# Mutating a nanobody against a bacterial nucleotidyltransferase domain-containing protein

The target was a bacterial nucleotidyltransferase domain-containing protein.

Target sequence: MIDLDEKHFEQIRSILEAIVPGARVLAFGSRVSGKAGKYSDLDLAVDAGRKLSLSELGRLKEAFSESDLPFLVDVIDWNDTEDYFRRIIAAKAVEIRSPTGLKHVSSSG

Starting nanobody, numbered sequentially rather than by an antibody scheme: QVQLQESGGGLVQPGGSLRLSCAASGTLSNILLMGWYRQAPGKERELVASIMRGGSTNYAESVEGRFTISRDNVKNTLYLQMNSLKPEDTAMYYCRDIVGGSWGQGTQVTVSS

Co-folded model of the target and the binder:
């Protein structure tokens, strides 16, 4: 399904749930195509059902950058991605996050 | 490798209130993303509330309007104020540095009619 250690997967899911709760998340690229090395980047497309704000996308990128994961996590906004690239992603993507029972509520920050 | 220590759990009647505290050994203002999780018997551990360094918060729908996460960077303490408690809030509550991965030991909250 996805070439990713379970402990790293748990850390990634925890970050996603905390910053973009309820969002659908798709993995794509080498880790779903069977061509990943141990240190290959993880490519994620985040689908919140709306465009992410610049601050939301920045928080995701900052959180993954500050994590101790042994590879880079590249995040893009599904709803701010060109149609041709969405088709490329959708052809081989693996959904790594389904509805979890937690739902987004208003930020008070 | 921040060390985290929860306190403030206990037995409370439905409708009551509790305030959980999480003392951090390091500088809390350096921690990008903190959260409270809970685990009820037989269930998976779930995120209840989170707070970012810049003050942004998120809440599980089941606790929104009843729980408030906050932090005091002077005291290096994360808080969860829990109001209007219900029996379904009964769980072991854990504090976490979400990005760093560190967990506290947990504090039990029991809401019993």
């Amino acid at each position: 399904m996805i070439d990713l250690d379970e402990k790293h997967f748990e850390q990634i899911r925890s970050i996603l749930e905390a910053i973009v709760p309820g969002a659908r998340v798709l993995a794509f690229g080498s880790r779903v195509s069977g061509k990943a090395g141990k240190y290959s980047d993880l490519d994620l497309a985040v689908d919140a059902g709306r465009k992410l704000s610049l601050s939301e996308l920045g928080r995701l990128k900052e959180a993954f950058s500050e994590s101790d994961l042994p590879f880079l996590v590249d995040v893009i906004d599904w709803n701010d991605t060109e149609d041709y690239f969405r088709r490329i992603i959708a052809a081989k993507a693996v959904e790594i996050r389904s509805p979890t029972g937690l739902k987004h509520v208003s930020s008070s920050g | 490798q921040v060390q985290l220590q929860e306190s403030g759990g206990g037995l409370v009647q439905p409708g009551g209130s509790l305030r959980l505290s999480c003392a951090a050994s390091g500088t809390l203002s350096n921690i990008l993303l903190m959260g409270w999780y809970r685990q009820a018997p037989g269930k998976e551990r779930e995120l209840v509330a989170s707070i970012m360094r810049g003050g942004s918060t998120n809440y599980a729908e089941s606790v929104e309007g009843r729980f408030t996460i906050s932090r005091d960077n002077v005291k290096n303490t994360l808080y969860l104020q829990m109001n209007s408690l219900k029996p379904e809030d009964t769980a072991m509550y854990y504090c976490r540095d979400i990005v760093g991965g560190s967990w506290g030991q947990g504090t039990q909250v029991t809401v019993s009619s």

Every structure and every change in binding described here was predicted by computation, not measured.

## Round 1: N58F

Binding to the target under N58F, in the binder's CDR2, was predicted to be impaired. N58 had hydrogen-bonded to the backbone of target A18 and rested against target P21, whereas the variant could not be placed on the target with confidence. A phenylalanine side chain has no amide to offer to a backbone, so the lost hydrogen bond or the added bulk may have been responsible. The starting design remained the incumbent.

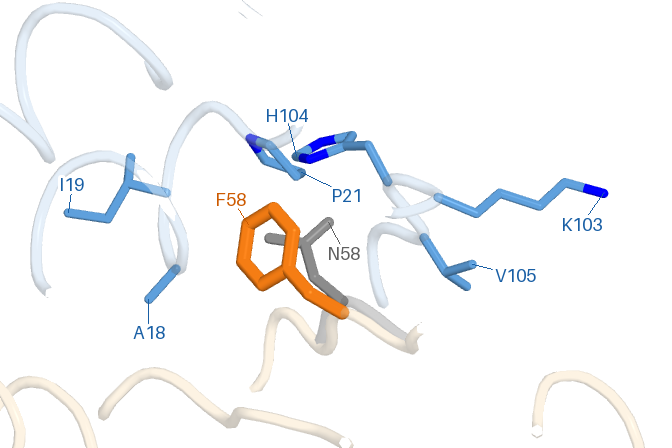
N58F is shown with target A18, I19, P21 and K103 to V105, with the old side chain in gray, the new one in orange and the target residues in blue. These views use one predicted model apiece and draw its polar contacts as dashes; the discussion ignores those that don't recur across predictions.

## Round 2: L33E

Our calculations indicated that L33E, in CDR1, strongly disfavored complex formation. L33 had lain against the nonpolar target residues A18 and I19, and with glutamate there, no reliable model of the complex emerged. A carboxylate is costly to strip of water, and this greasy patch probably offered nothing in return. The leucine was kept.

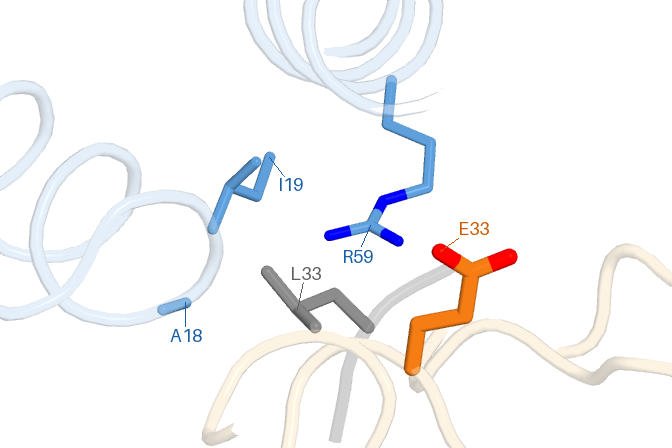
L33E is shown beside target A18, I19 and R59.

## Round 3: M52V

With M52V in CDR2, the binder's engagement with the target was expected to be impaired. M52 had leaned on target R59, while the variant's placement was uncertain. A long, flexible methionine can lie along the hydrocarbon stem of an arginine, which the short, branched valine may have been unable to reach. The mutation was dropped.

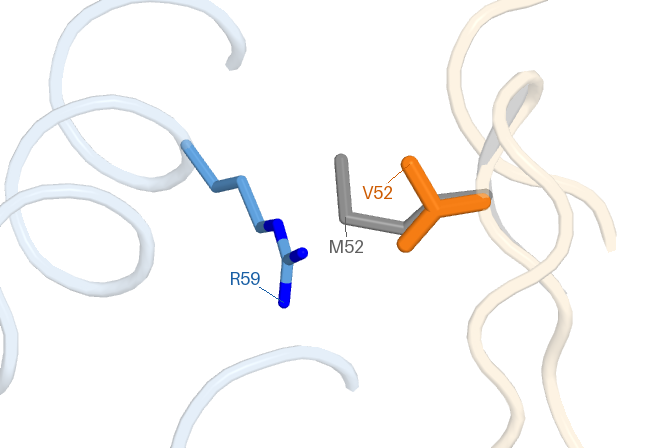
The M52V variant is laid onto the earlier design's pose, with target R59 drawn.

## Round 4: G100K

For the binder carrying G100K in CDR3, the predicted association was favored over that of the incumbent. G100 had only grazed target Q11. K100 formed a salt bridge with target D68 and a hydrogen bond to the backbone of target E66. The lysine apparently supplied both the reach and the positive charge to use this acidic spot, where a target helix gave way to a loop. The variant became the incumbent.

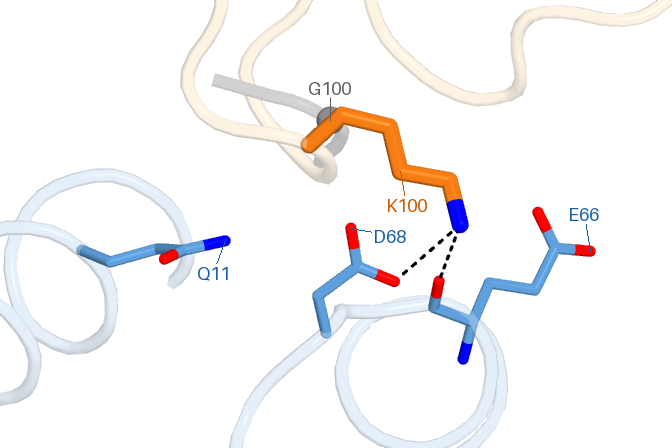
G100K is shown with target Q11, E66 and D68.

## Round 5: G101S

Modelled binding by the G101S variant surpassed that of the incumbent. At this CDR3 position, glycine had made only glancing contact with target Q11, whereas serine settled against it. Elsewhere, target E66 lost its packing with binder L32 and its salt bridge with binder R53. The closer fit at Q11, or a less flexible loop, may have outweighed those losses. G101S was carried forward alongside G100K.

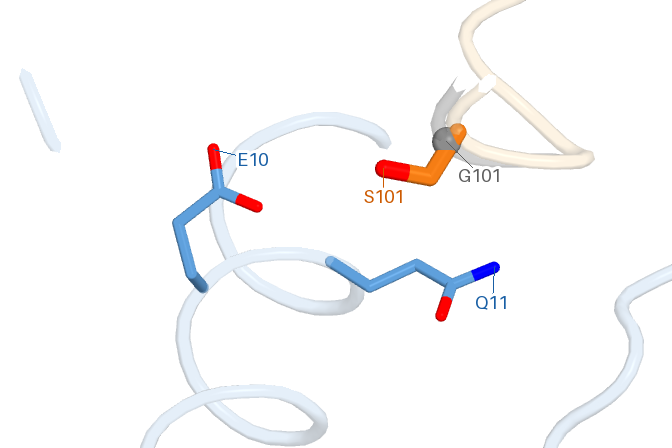
G101S is shown next to target E10 and Q11.

## Round 6: S50F

Under S50F, in CDR2, computed binding was severely impaired. S50 had just brushed target A18, and the phenylalanine variant yielded no trustworthy arrangement of the two proteins. One plausible reading was that a broad, rigid ring did not fit the space beside A18, even though alanine is a nonpolar neighbor. The incumbent stood.

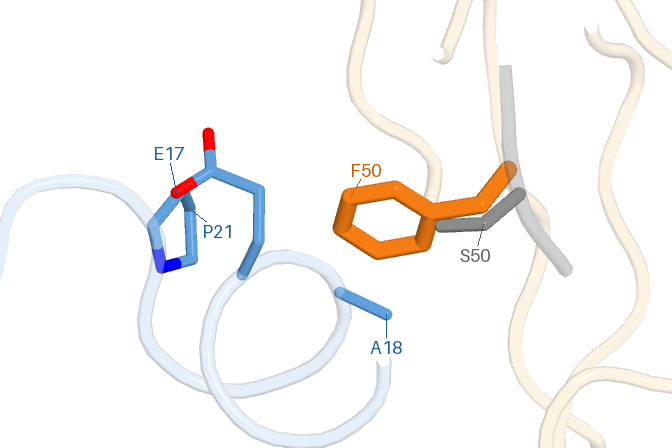
S50F is shown with target E17, A18 and P21.

## Round 7: I98W

The calculations indicated that I98W, in CDR3, heavily disfavored complex formation. I98 had nestled against target S14 and I15 on the face of a helix, but the variant had no dependable binding mode. Tryptophan is also hydrophobic, so the likelier problem was its size and shape, which could have pushed the loop away from the helix. Isoleucine was retained.

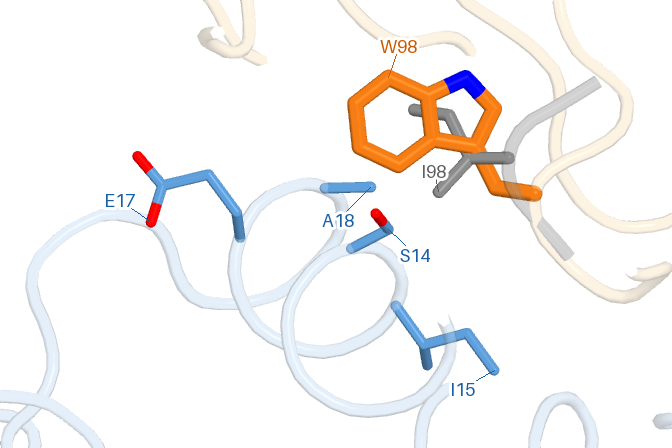
I98W is shown against target S14, I15, E17 and A18.

## Round 8: S56Q

When the binder took on S56Q in CDR2, its engagement was predicted to be preserved. S56 had only skimmed target R59 and the target's C-terminal residues S106, S107 and G109. The longer glutamine packed against R59, but that contact seemed to be worth little on balance. The mutation was not adopted.

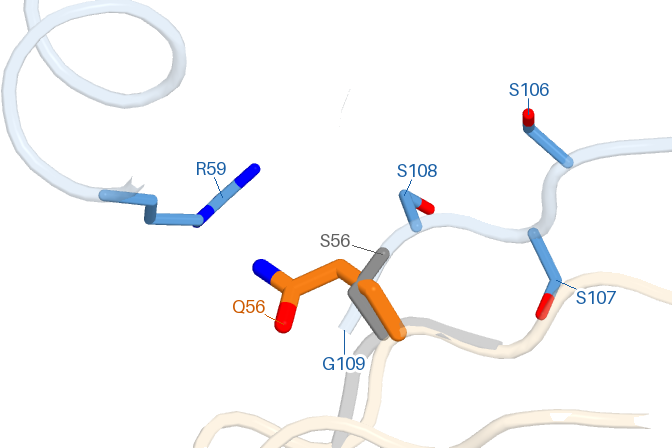
S56Q is shown with target R59 and S106 to G109.

## Round 9: R96H

For the binder carrying R96H in CDR3, the computed association was strongly disfavored relative to the incumbent. R96 had made a salt bridge with target E10 and a hydrogen bond to target S14. H96 kept no consistent contact with the target, and binder E61, in the framework, also lost its packing against target K103. Histidine is shorter than arginine and mostly uncharged at neutral pH, so it probably lacked both the reach and the charge that E10 called for. R96 stayed.

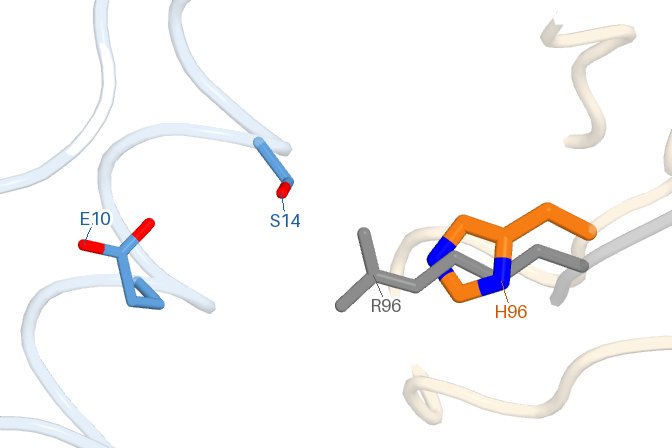
R96H is shown with target E10 and S14.

## Round 10: S50R

Predicted binding by the S50R variant exceeded that of the incumbent. Where the CDR2 serine had scarcely reached target A18, arginine packed against it and hydrogen-bonded to its backbone. The surroundings shifted too. Binder N58 traded its hydrogen bond to the backbone of target A18 for one to the backbone of target K103, binder L47 came to rest on target L102, and binder R53 regained its salt bridge with target E66.

Set beside S50F, this suggested that the site had room for a large side chain, provided it was slender and flexible with a polar tip. S50R joined the incumbent.

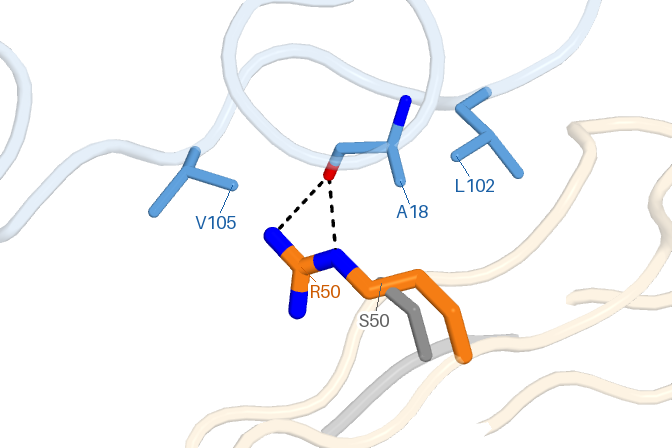
S50R is shown with target A18, L102 and V105.

## Round 11: R50H

Binding under R50H, at the same CDR2 position, was predicted to be greatly impaired. Like arginine, histidine packed against target A18 and hydrogen-bonded to its backbone, so the local contacts did not explain the result. The salt bridge between binder R53 and target E66 disappeared, but it had also done so in the favorable round 5. Both ring-bearing residues had now fared poorly at position 50, hinting that arginine's flexibility or charge mattered. R50 was kept.

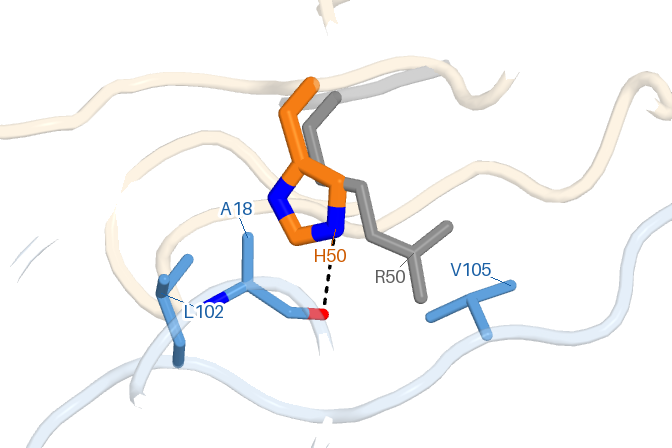
R50H is shown beside target A18, L102 and V105.

## Round 12: Y59Q

Our calculations indicated that Y59Q, in CDR2, was roughly neutral toward complex formation. The backbone of Y59 had hydrogen-bonded to the backbone of target K103, whereas Q59 made only marginal contact with that residue. Neither this bond to the target's tail nor the aromatic ring appeared to contribute much. The incumbent kept its tyrosine.

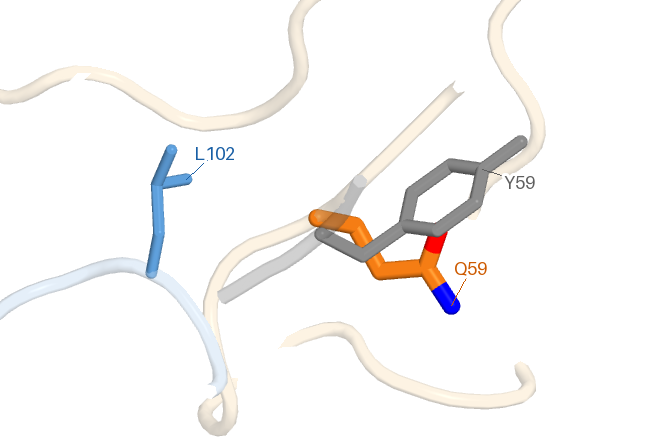
Y59Q is shown near target L102.

## Round 13: G54D

With G54D in CDR2, the binder's engagement was expected to be enhanced. G54 had had no lasting contact with the target, while D54 formed a salt bridge with target R59. As with G100K, a glycine gave way to a charged side chain within reach of an opposite charge, which probably added an attraction without sacrificing an existing one. G54D was carried forward.

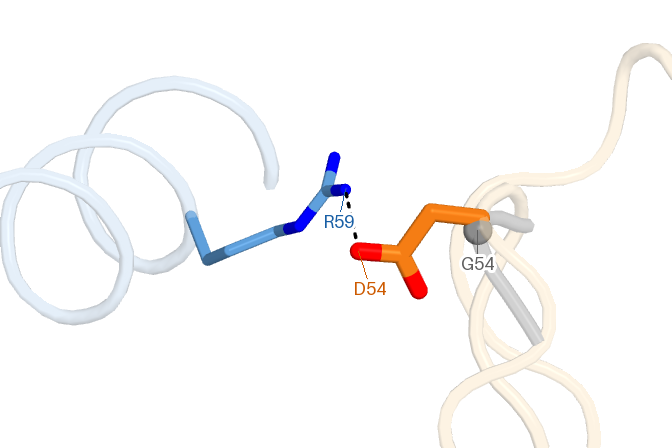
G54D is shown with target R59.

## Round 14: N30R

For the binder carrying N30R in CDR1, the modelled association was on par with that of the incumbent. Neither asparagine nor arginine made a persistent contact with the target. Although the site held several acidic residues, extra positive charge seemed to bring nothing without a partner nearby. The mutation was set aside.

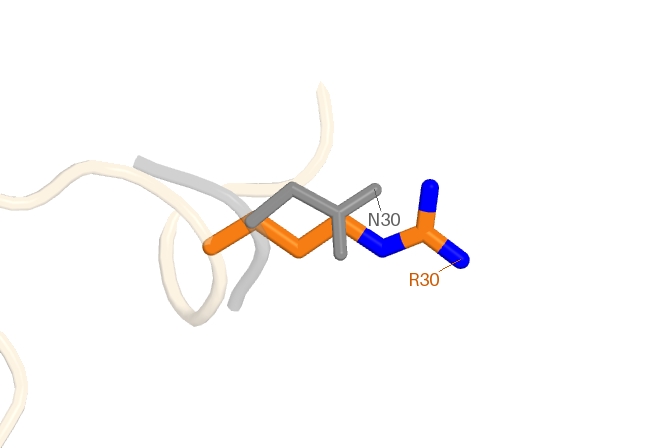
N30R is shown with no target residue close enough to be drawn.

## Round 15: S56D

Computed binding by the S56D variant resembled that of the incumbent. By this stage S56, in CDR2, had no stable contact with the target. Aspartate packed against target R59 and formed a salt bridge with it. Binder D54 had already paired with that arginine in the incumbent, so another carboxylate may have been redundant. Glutamine had been neutral here even before D54 arrived, however, which suggested that position 56 simply had little influence. The serine stayed.

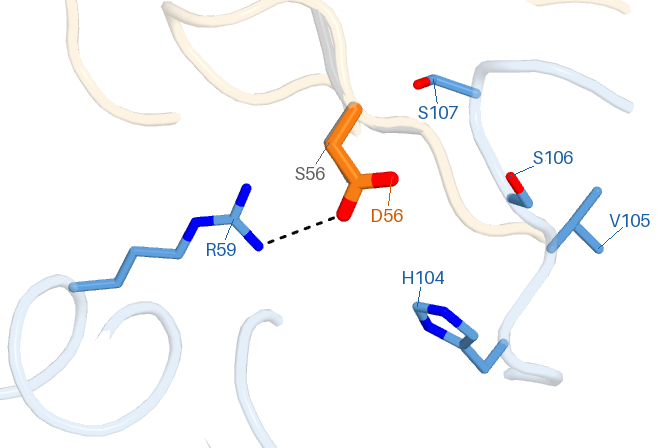
S56D is shown with the old binder laid onto the new pose, alongside target R59 and H104 to S107.

## Round 16: L32H

Under L32H, in CDR1, predicted binding was impaired. L32 had sat against target E62 and A63, and histidine kept only the contact with E62. The flat, more polar ring was probably a poorer match than leucine for the methyl group of A63. The incumbent was unchanged.

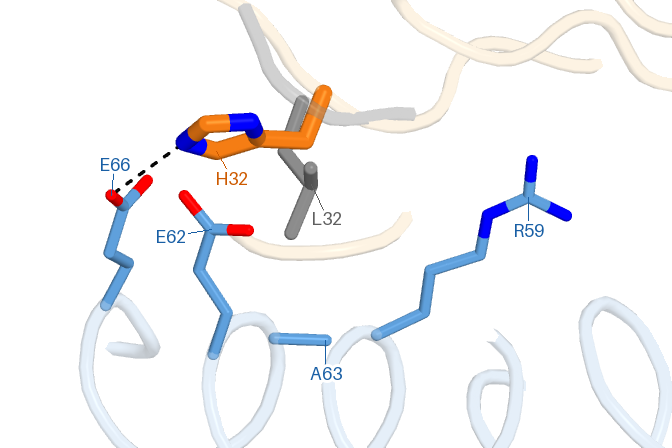
L32H is shown with target R59, E62, A63 and E66.

## The final design

The best design carried S50R/G54D/G100K/G101S. It was predicted to bind far better than the starting nanobody, and its interface was modelled with confidence.

Final sequence: QVQLQESGGGLVQPGGSLRLSCAASGTLSNILLMGWYRQAPGKERELVARIMRDGSTNYAESVEGRFTISRDNVKNTLYLQMNSLKPEDTAMYYCRDIVKSSWGQGTQVTVSS

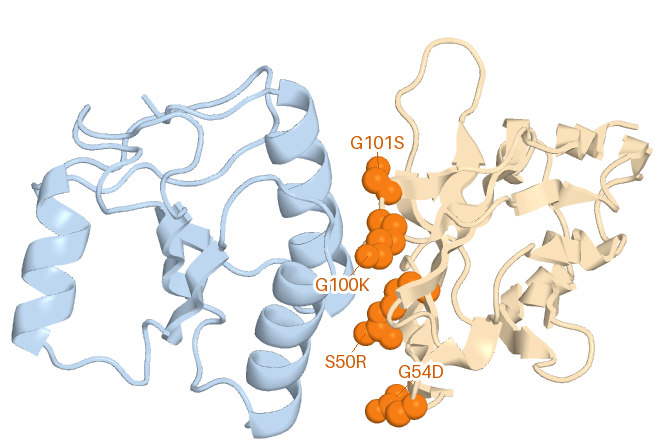
The whole final complex is shown with the target in pale blue, the binder in pale orange and the side chains of S50R/G54D/G100K/G101S as orange spheres.

## What this target wanted from a binder

The predictions favored nonpolar side chains of moderate size against the target's helices: binder L33 on target A18 and I19, binder I98 on target S14 and I15, binder L32 on target E62 and A63, and binder M52 on target I19 and R59. Binder L47 and V99 also packed against the target, but their importance was not tested.

Around that packing, the predictions favored charges with a specific partner. Binder R96 paired with target E10, binder K100 with target D68, and binder D54 with target R59, while the untested binder R53 bridged target E62 and E66. Arginine was the best residue tried at binder position 50, facing target A18, and serine was preferred to glycine at binder position 101, beside target Q11. All the gains came from replacing a glycine or serine that had made little or no contact, whereas the mutations at binder positions 30, 56 and 59 made no clear difference.

The changes to avoid in the binder, by these predictions, were charge at position 33, a shorter side chain at 52, and the ring-bearing residues tried at 32, 50, 58, 96 and 98.